Interviewer: The target is a DUF2141 domain-containing protein.

Its sequence is: MKKITVSSINPFIGLLLIFFGSSIQAQELPVKVIGIRSLKGNIIINVFKDQTSYDDEKPFKQFKFDKKPMDKGTMTLKLALEPGTYGITLLDDENSNGKIDKNLIRIPKEGFGFSNFFMTKMKKPAFEDFKIDLKAHPVVEIKVKYM

The starting minibinder is: DDDEDDEDDENDPAAIAQLEFVSFMYLGGHLDNFPNLSPELKAAVKAMARRFLKEVEADIAETKAKGELSAEDEEELRAWRYMRRKFRRVLRQ

A model of the two together, with the target as the first chain:
Amino acid sequence: MKKITVSSINPFIGLLLIFFGSSIQAQELPVKVIGIRSLKGNIIINVFKDQTSYDDEKPFKQFKFDKKPMDKGTMTLKLALEPGTYGITLLDDENSNGKIDKNLIRIPKEGFGFSNFFMTKMKKPAFEDFKIDLKAHPVVEIKVKYM
Amino acid sequence: DDDEDDEDDENDPAAIAQLEFVSFMYLGGHLDNFPNLSPELKAAVKAMARRFLKEVEADIAETKAKGELSAEDEEELRAWRYMRRKFRRVLRQ
């Protein structure tokens, strides 16, 4: 949308509210995902705001992405997030069971990842290890690990 | 390693948290309820426990080979030994 048509003409003082109300609340964070091994299932993204919510497994937001846009194991996701500090986790849910049904027993997940952090030991990362600050306009990458 | 389980690891909150992370993320929370699982789910949990056991044993060995261990190394070893014990128990069932 061109700003010139909204911000420079003022027969409408109320027009300023429309301009600000529509554009400032959230930004699309590009997240590059690499190392996806197949087109099977979906990518599940969980976004946490702090250590406590991460420990409690209570994400602030969850996103689900189709893998169809993937090219050679790589795809870029767009996350609508306000400025702030976040920790982002990825699950490669090849069984398409990212939502647990009481009658479905979830099979062990095949792939996982963390924002700007690659897990090399059998140790749960702390939120501090993979947190990102969107105000710093970070480059965000998640490399998928399979067990 | 001693085949007798170390109860100190059993009471370590950090070790419990590490095992709970792995159980939830990869085993669907089924590790503690293993005896009551269907045969198909038991097989899936055992297959994954076997893979995790291999990784945990490698991490233990690598850390012990350092010779001089930091406080962080000792905490990690306690957690991995706890996980190893639980995975071995599942695999013996």

Designer: All structures and binding outcomes here are computed, and none is measured.

Interviewer: What is your verdict on the binder change Phe21Asp: tighter, looser or the same?

Designer: Looser, by prediction. Phe21, on helix 2, rests against the target's Phe114, Lys124 and Pro125. With aspartate, no reliable pose emerges, probably because a small charged group cannot replace the ring's nonpolar packing.

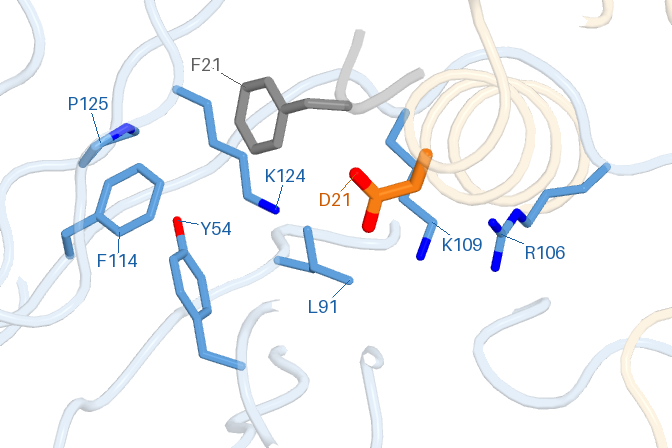
Phe21Asp overlaid on the earlier pose near target Phe114, Lys124 and Pro125, with the old side chain gray, the new orange and target residues blue. These views use one predicted model apiece and draw its polar contacts as dashes; the description keeps to bonds found in a majority of the models.

Interviewer: Does Asp59Val damage the interface?

Designer: Yes, predicted binding suffers. Asp59, on helix 3, touches target Lys121 and hydrogen-bonds to the backbone of target Met122. Valine's side chain cannot make that bond, which may explain why the placement becomes uncertain.

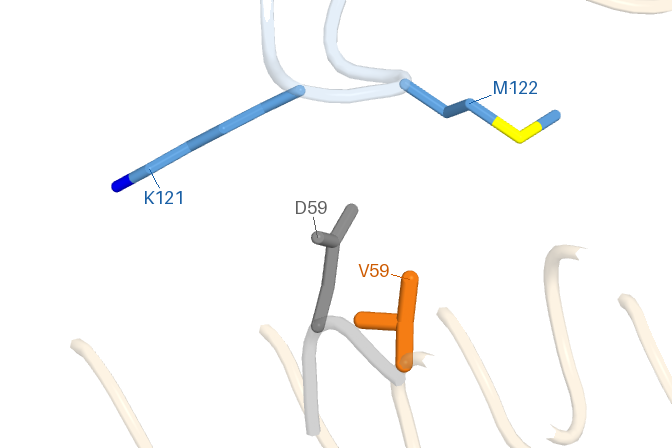
Asp59Val beside target Lys121 and Met122.

Interviewer: What do you anticipate from Phe21Trp?

Designer: A predicted improvement, making this the current lead. Tryptophan keeps target Lys124 and Pro125 and trades Phe114 for Met119, while binder Met25 loses target Leu91. The larger ring plausibly covers this loop surface better.

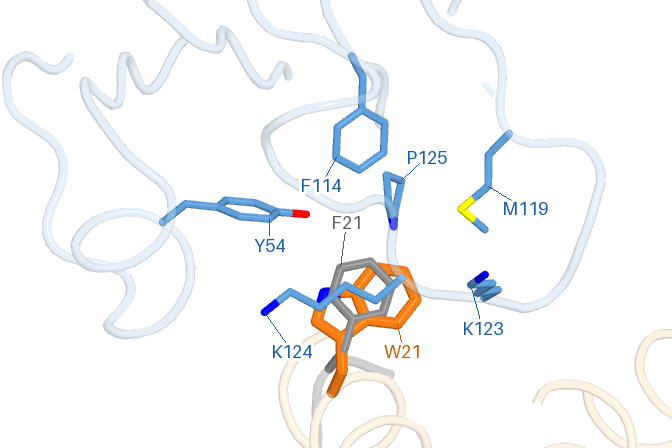
Phe21Trp among target Phe114, Met119, Lys124 and Pro125.

Interviewer: Tighter or looser after His30Ile, Glu76Trp and Trp80Tyr?

Designer: Far looser in the prediction, with no dependable pose. In the current lead, loop residue His30 only grazes target Ile107. On helix 4, Glu76 forms salt bridges with target Lys121 and Lys123, and Trp80 hydrogen-bonds to the target's Met122 backbone. Disturbing those polar links could be costly, but the changes are not separated.

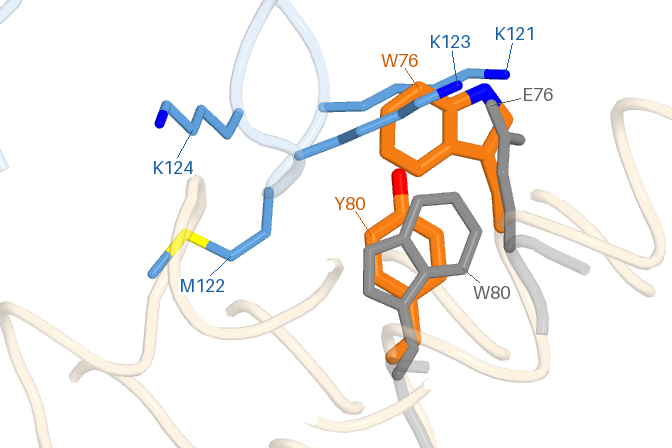
Glu76Trp and Trp80Tyr overlaid on the earlier pose near target Lys121, Met122 and Lys123.

Interviewer: Is the Met48Gln mutant a better binder than the current lead?

Designer: No, they are predicted to be on par, so methionine stays. Met48, on helix 3, lies against target Pro108, whereas glutamine just brushes target Ile107 and Met147. That proline contact seems to contribute little.

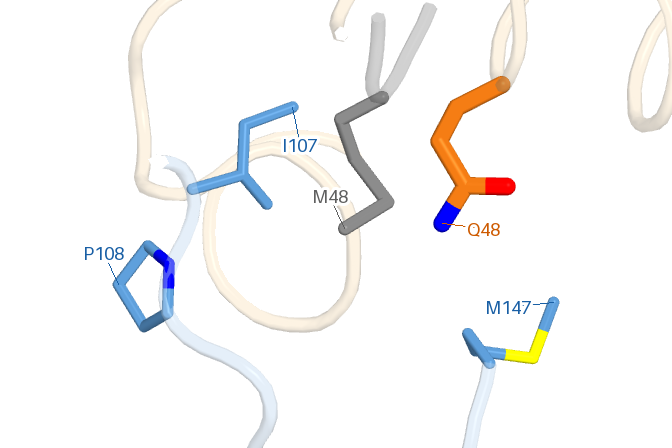
Met48Gln near target Ile107, Pro108 and Met147.

Interviewer: Your verdict on Glu40Gln, Glu72Asp and Glu76Lys?

Designer: Much looser, as modelled, with no trustworthy placement. Binder Glu40 has no steady contact, but Glu72 pairs with target Lys123, and Glu76 with both Lys121 and Lys123. A lysine facing those lysines probably repels them, though the other changes may contribute.

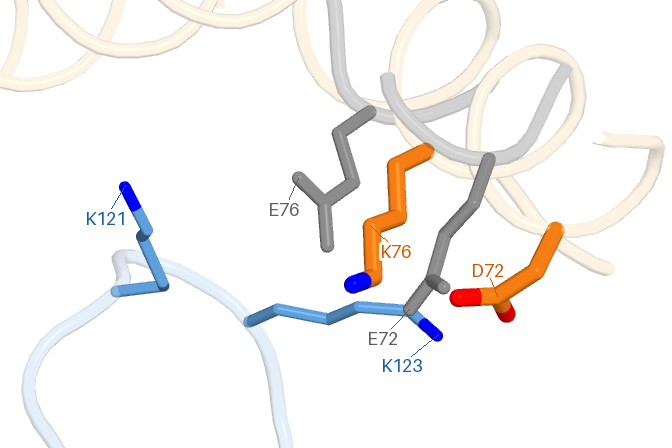
Glu76Lys and Glu72Asp beside target Lys121 and Lys123.

Interviewer: Does His30Lys harm the interface?

Designer: No, binding is expected to hold. Lysine lies along target Asn103 and Ile105, where histidine skims Ile107. The new contacts bring no clear benefit, so the current lead stands.

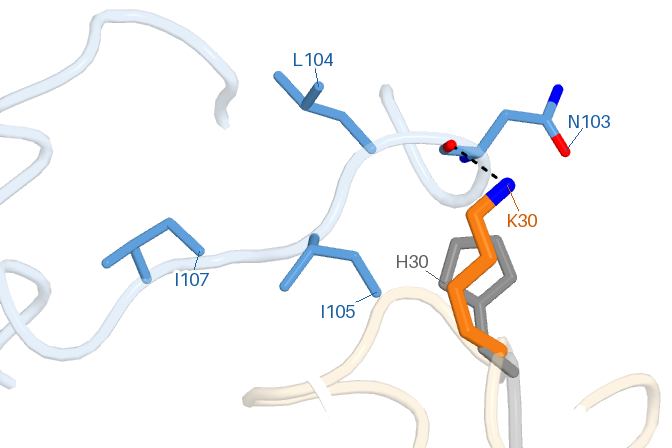
His30Lys near target Asn103, Ile105 and Ile107.

Interviewer: What would you expect from Trp21Arg, Tyr26Trp and Leu27Glu?

Designer: A steep predicted decline, without a credible pose. On helix 2, Trp21 covers target Met119, Lys124 and Pro125, Tyr26 meets target Phe112 and Met147, and Leu27 hardly reaches target Ile107. Added charges and a bulkier ring may together disrupt this largely nonpolar packing.

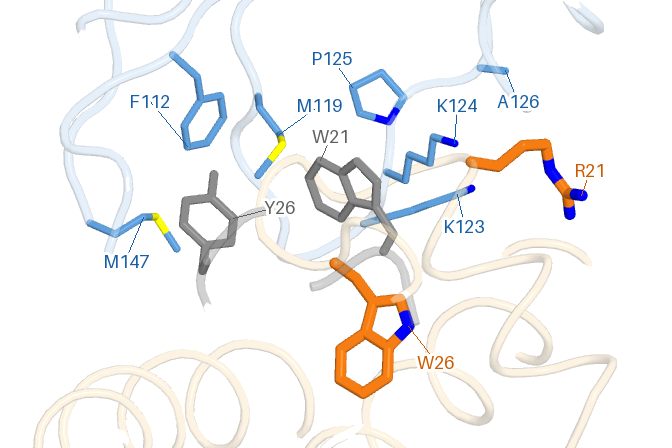
Trp21Arg and Tyr26Trp overlaid on the earlier pose near target Phe112, Met119, Pro125 and Met147.

Interviewer: Tighter or looser with Trp21Tyr, Phe24Arg and Glu76Trp?

Designer: Looser, the prediction says. Tyr21 retains only target Lys124, and Trp76 touches target Lys123 without glutamate's salt bridges. Binder Arg24 gains a bridge to target Glu57, and binder Glu62 one to target Lys121, but these apparently cannot offset the losses.

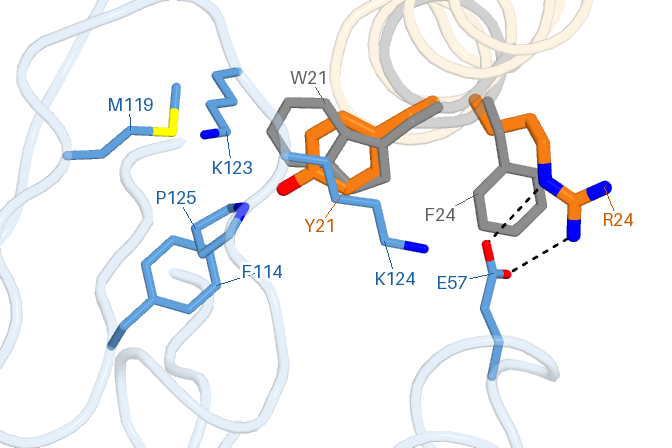
Trp21Tyr and Phe24Arg near target Glu57, Met119 and Lys124.

Interviewer: Does Phe52Leu make a better binder than the current lead?

Designer: Yes, a far better one by prediction, and it becomes the current lead. Both side chains reach from helix 3 to target Met122 and Met147, so those contacts don't explain it. Binder Met25 gains target Phe112 and binder Met48 gains target Met147, suggesting that the smaller leucine lets its neighbors settle closer.

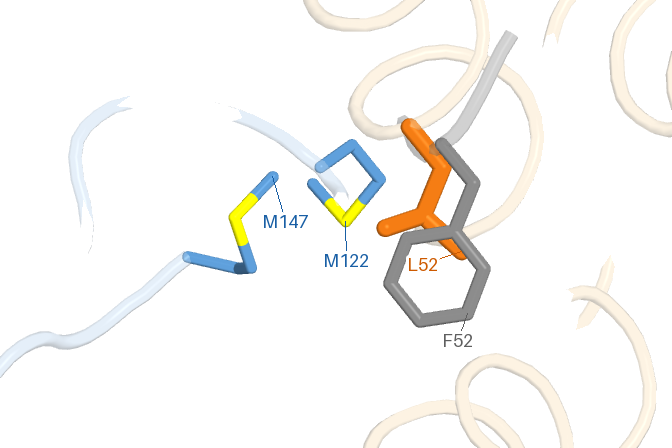
Phe52Leu beside target Met122 and Met147.

Interviewer: How do you judge Gln18Phe, His30Gly and Asp59Glu?

Designer: Predicted binding is much looser, and the pose is unresolved. In the current lead, all three hydrogen-bond to the target's backbone: Gln18 at Lys124, His30 at Arg106 and Asp59 at Met122. Phenylalanine and glycine offer no side-chain hydrogen bonds, and glutamate may be too long, so any could be responsible.

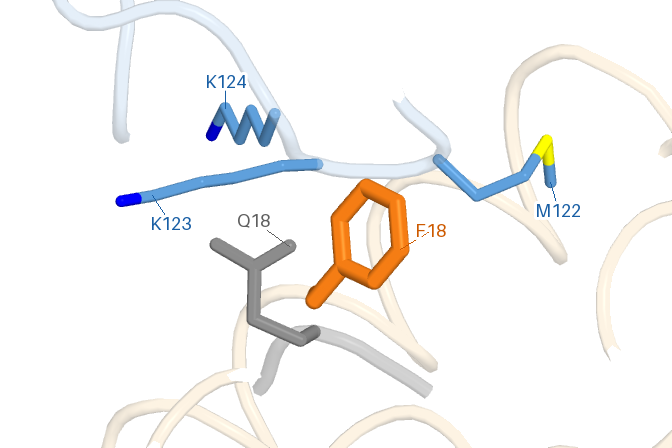
Gln18Phe near target Met122, Lys123 and Lys124.

Interviewer: Do Trp21Asp, Gly28Leu and Asp59Met damage the interface?

Designer: Yes, modelled binding suffers badly, and the binder sits differently. Position 21 leaves its target loop patch and merely grazes target Glu57, while Met59 has no steady partner. Binder position 28 moves from skimming target Pro108 to lying against Met122, apparently a poor exchange.

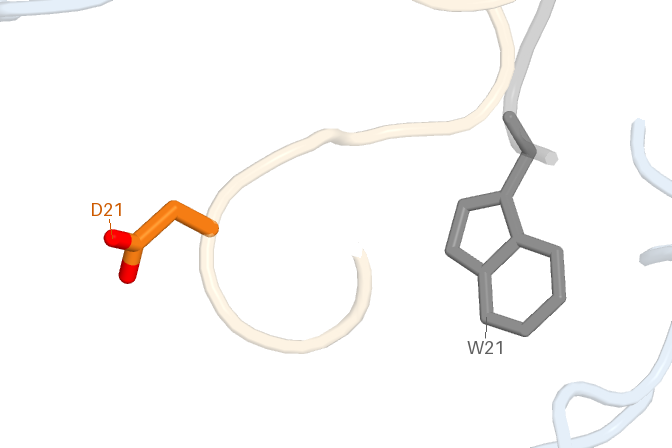
Trp21Asp, with the earlier binder overlaid on the mutant's pose and no target residue near enough to draw.

Interviewer: What do you anticipate from Phe24Lys, His30Leu and Glu76Asp?

Designer: An improvement in computed binding, so all three enter the current lead. Lys24 turns a faint contact with target Glu57 into a salt bridge. Leu30 gives up target Ile105 and Arg106, and Asp76 keeps the bridge to target Lys123 but not Lys121. The new charge pair may help, but no change is isolated.

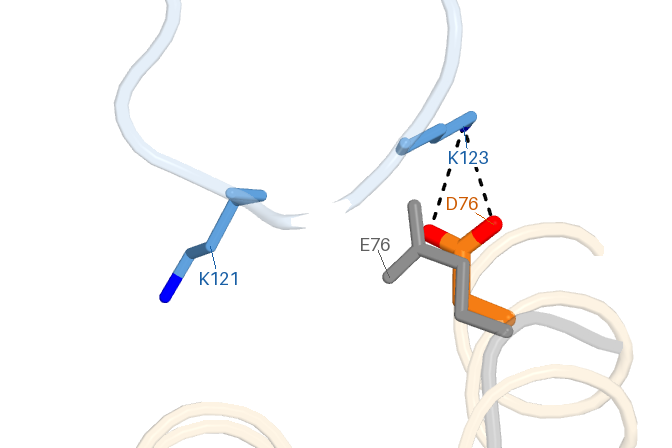
Glu76Asp beside target Lys121 and Lys123.

Interviewer: Tighter or looser after Gln18Asp?

Designer: Far looser, by prediction, with no convincing pose. Gln18, on helix 2, rests on target Lys123 and bonds to the Lys124 backbone. Aspartate is shorter and lacks the amide donor, which may matter more than attraction to those lysines.

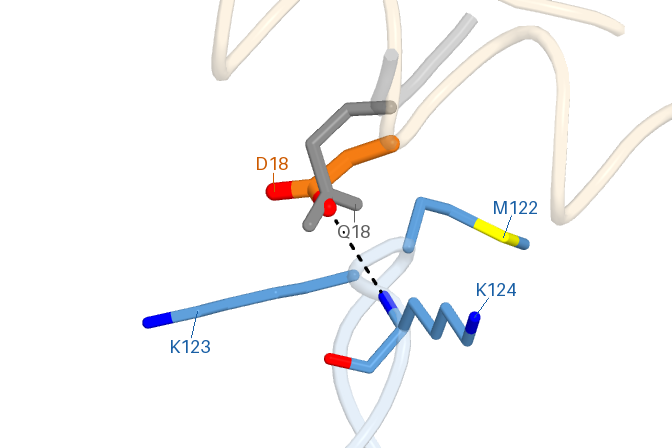
Gln18Asp near target Met122, Lys123 and Lys124.

Interviewer: Does the mutant with Tyr26Val, Leu30Phe and Asp59Ala beat the current lead?

Designer: No, it is predicted to be far poorer and cannot be placed reliably. Leu30 has no steady contact to lose, but Tyr26 spans target Phe112, Met119, Met122 and Met147. Removing that ring along with Asp59's hydrogen bond probably strips away two supports.

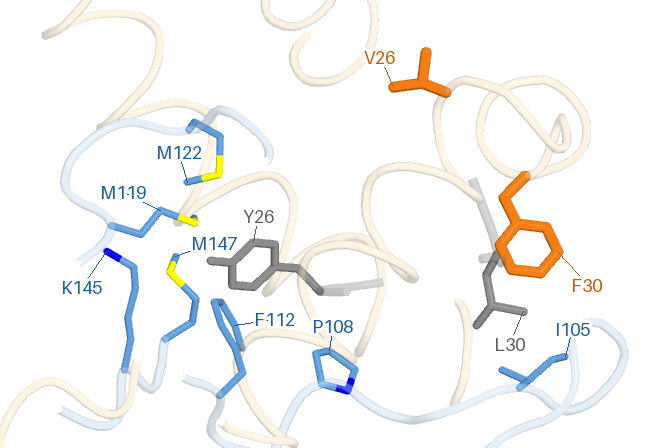
Tyr26Val and Leu30Phe overlaid on the earlier pose near target Ile105, Phe112, Met122 and Met147.

Interviewer: What is the verdict on Gln18Phe alone?

Designer: Much looser, as computed. The ring contacts target Met122, Lys123 and Lys124, but the backbone hydrogen bond disappears, and binder Trp21 loses target Lys123. Extra packing by binder Glu55 and Trp80 does not compensate. Together with Gln18Asp, this suggests that glutamine's hydrogen bond matters.

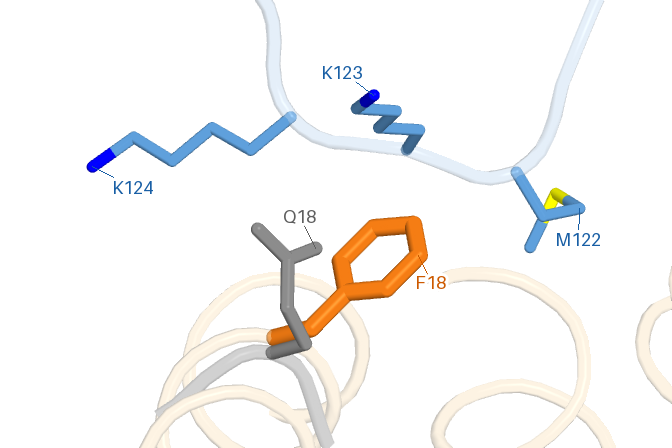
Gln18Phe beside target Met122, Lys123 and Lys124.

Interviewer: Does Glu62Leu hurt the interface?

Designer: No, predicted binding holds, though the current lead keeps glutamate. Leucine loses the salt bridge from helix 3 to target Lys121 and finds no steady replacement, so that bridge looks dispensable.

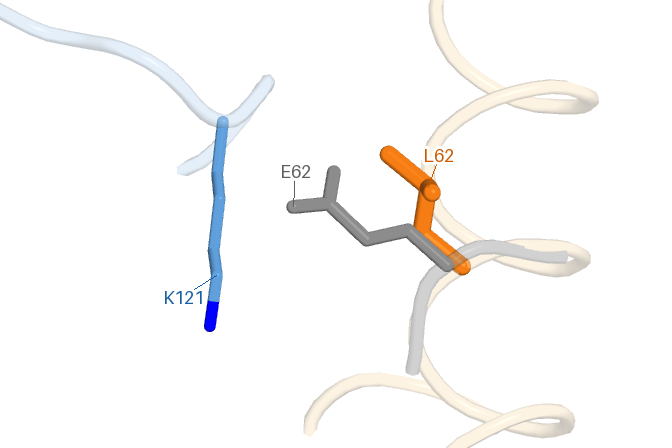
Glu62Leu near target Lys121.

Interviewer: What would you expect from Leu52Phe, Asp76Glu and Trp80Leu?

Designer: A large predicted decline. Phe52 adds target Met147, Glu76 bridges target Lys121 instead of Lys123, and Leu80 loses tryptophan's bond to the target's Met122 backbone. Binder Trp21 and Tyr26 also lose some packing. Undoing Phe52Leu probably costs something, but each change's share is unknown.

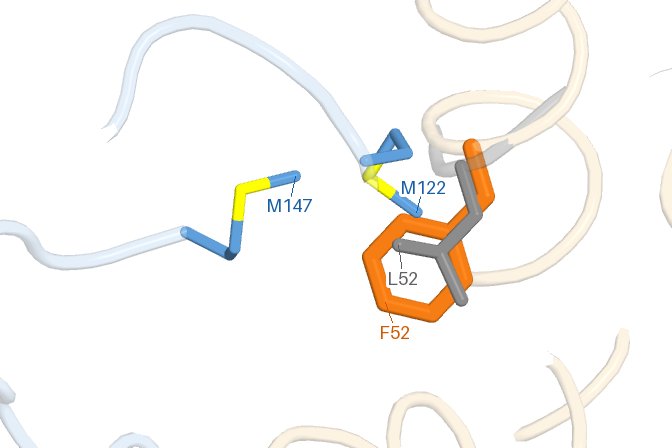
Leu52Phe beside target Met122 and Met147.

Interviewer: Tighter or looser with Met25Gln, Leu27Gln and Glu55Tyr?

Designer: Looser, as modelled. Position 25 loses target Phe112, while position 27, previously without a partner, just brushes target Ile107. Tyr55 keeps target Met122 and adds Met147. Losing methionine's nonpolar contact may outweigh that gain, though the changes come together.

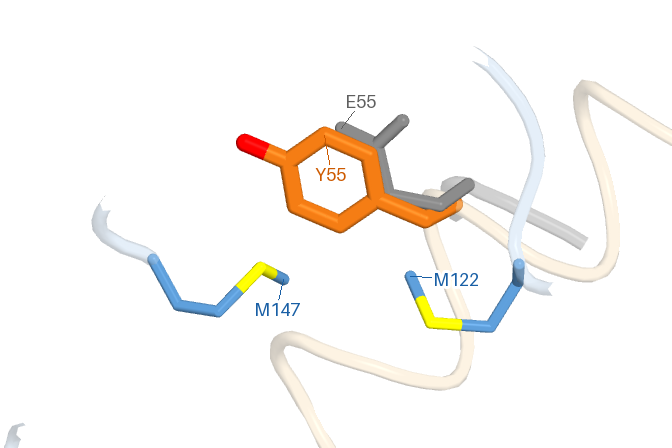
Glu55Tyr beside target Met122 and Met147.

Interviewer: Which design ranks best overall?

Designer: The one carrying Phe21Trp, Phe24Lys, His30Leu, Phe52Leu and Glu76Asp. It is predicted to bind far better than the start, with a confidently modelled interface.

Its sequence is: DDDEDDEDDENDPAAIAQLEWVSKMYLGGLLDNFPNLSPELKAAVKAMARRLLKEVEADIAETKAKGELSAEDEEDLRAWRYMRRKFRRVLRQ

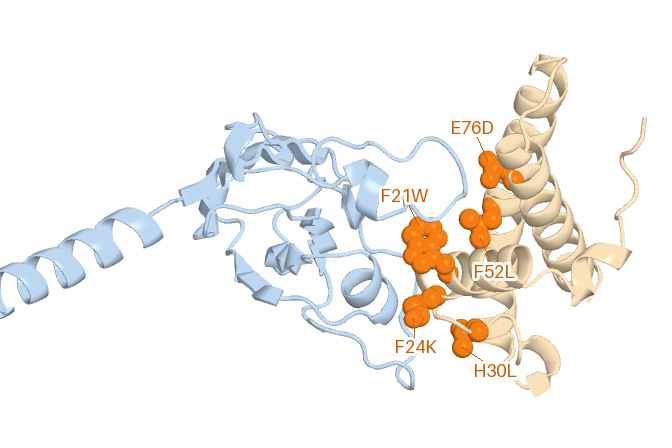
The whole final complex, with the target pale blue, the binder pale orange and side chains that differ from the start as orange spheres.

Interviewer: What does this target want from a binder?

Designer: The predictions favor a close fit around the target loop from Met119 to Pro125. On the binder, that means tryptophan at 21, leucine over phenylalanine at 52, and Gln18 and Asp59 hydrogen-bonding to the target's backbone.

Combined changes suggest, less firmly, keeping binder Met25 and Tyr26 for nonpolar packing and Trp80 for its hydrogen bond. They also point to acidic residues at 72 and 76 facing target Lys123, and lysine at 24 facing target Glu57. Binder positions 30, 48 and 62 tolerate the single changes tried.

The predictions argue against small or charged residues at 21, positive charge facing the target's lysines, and trading hydrogen bonds to the target's backbone for nonpolar bulk.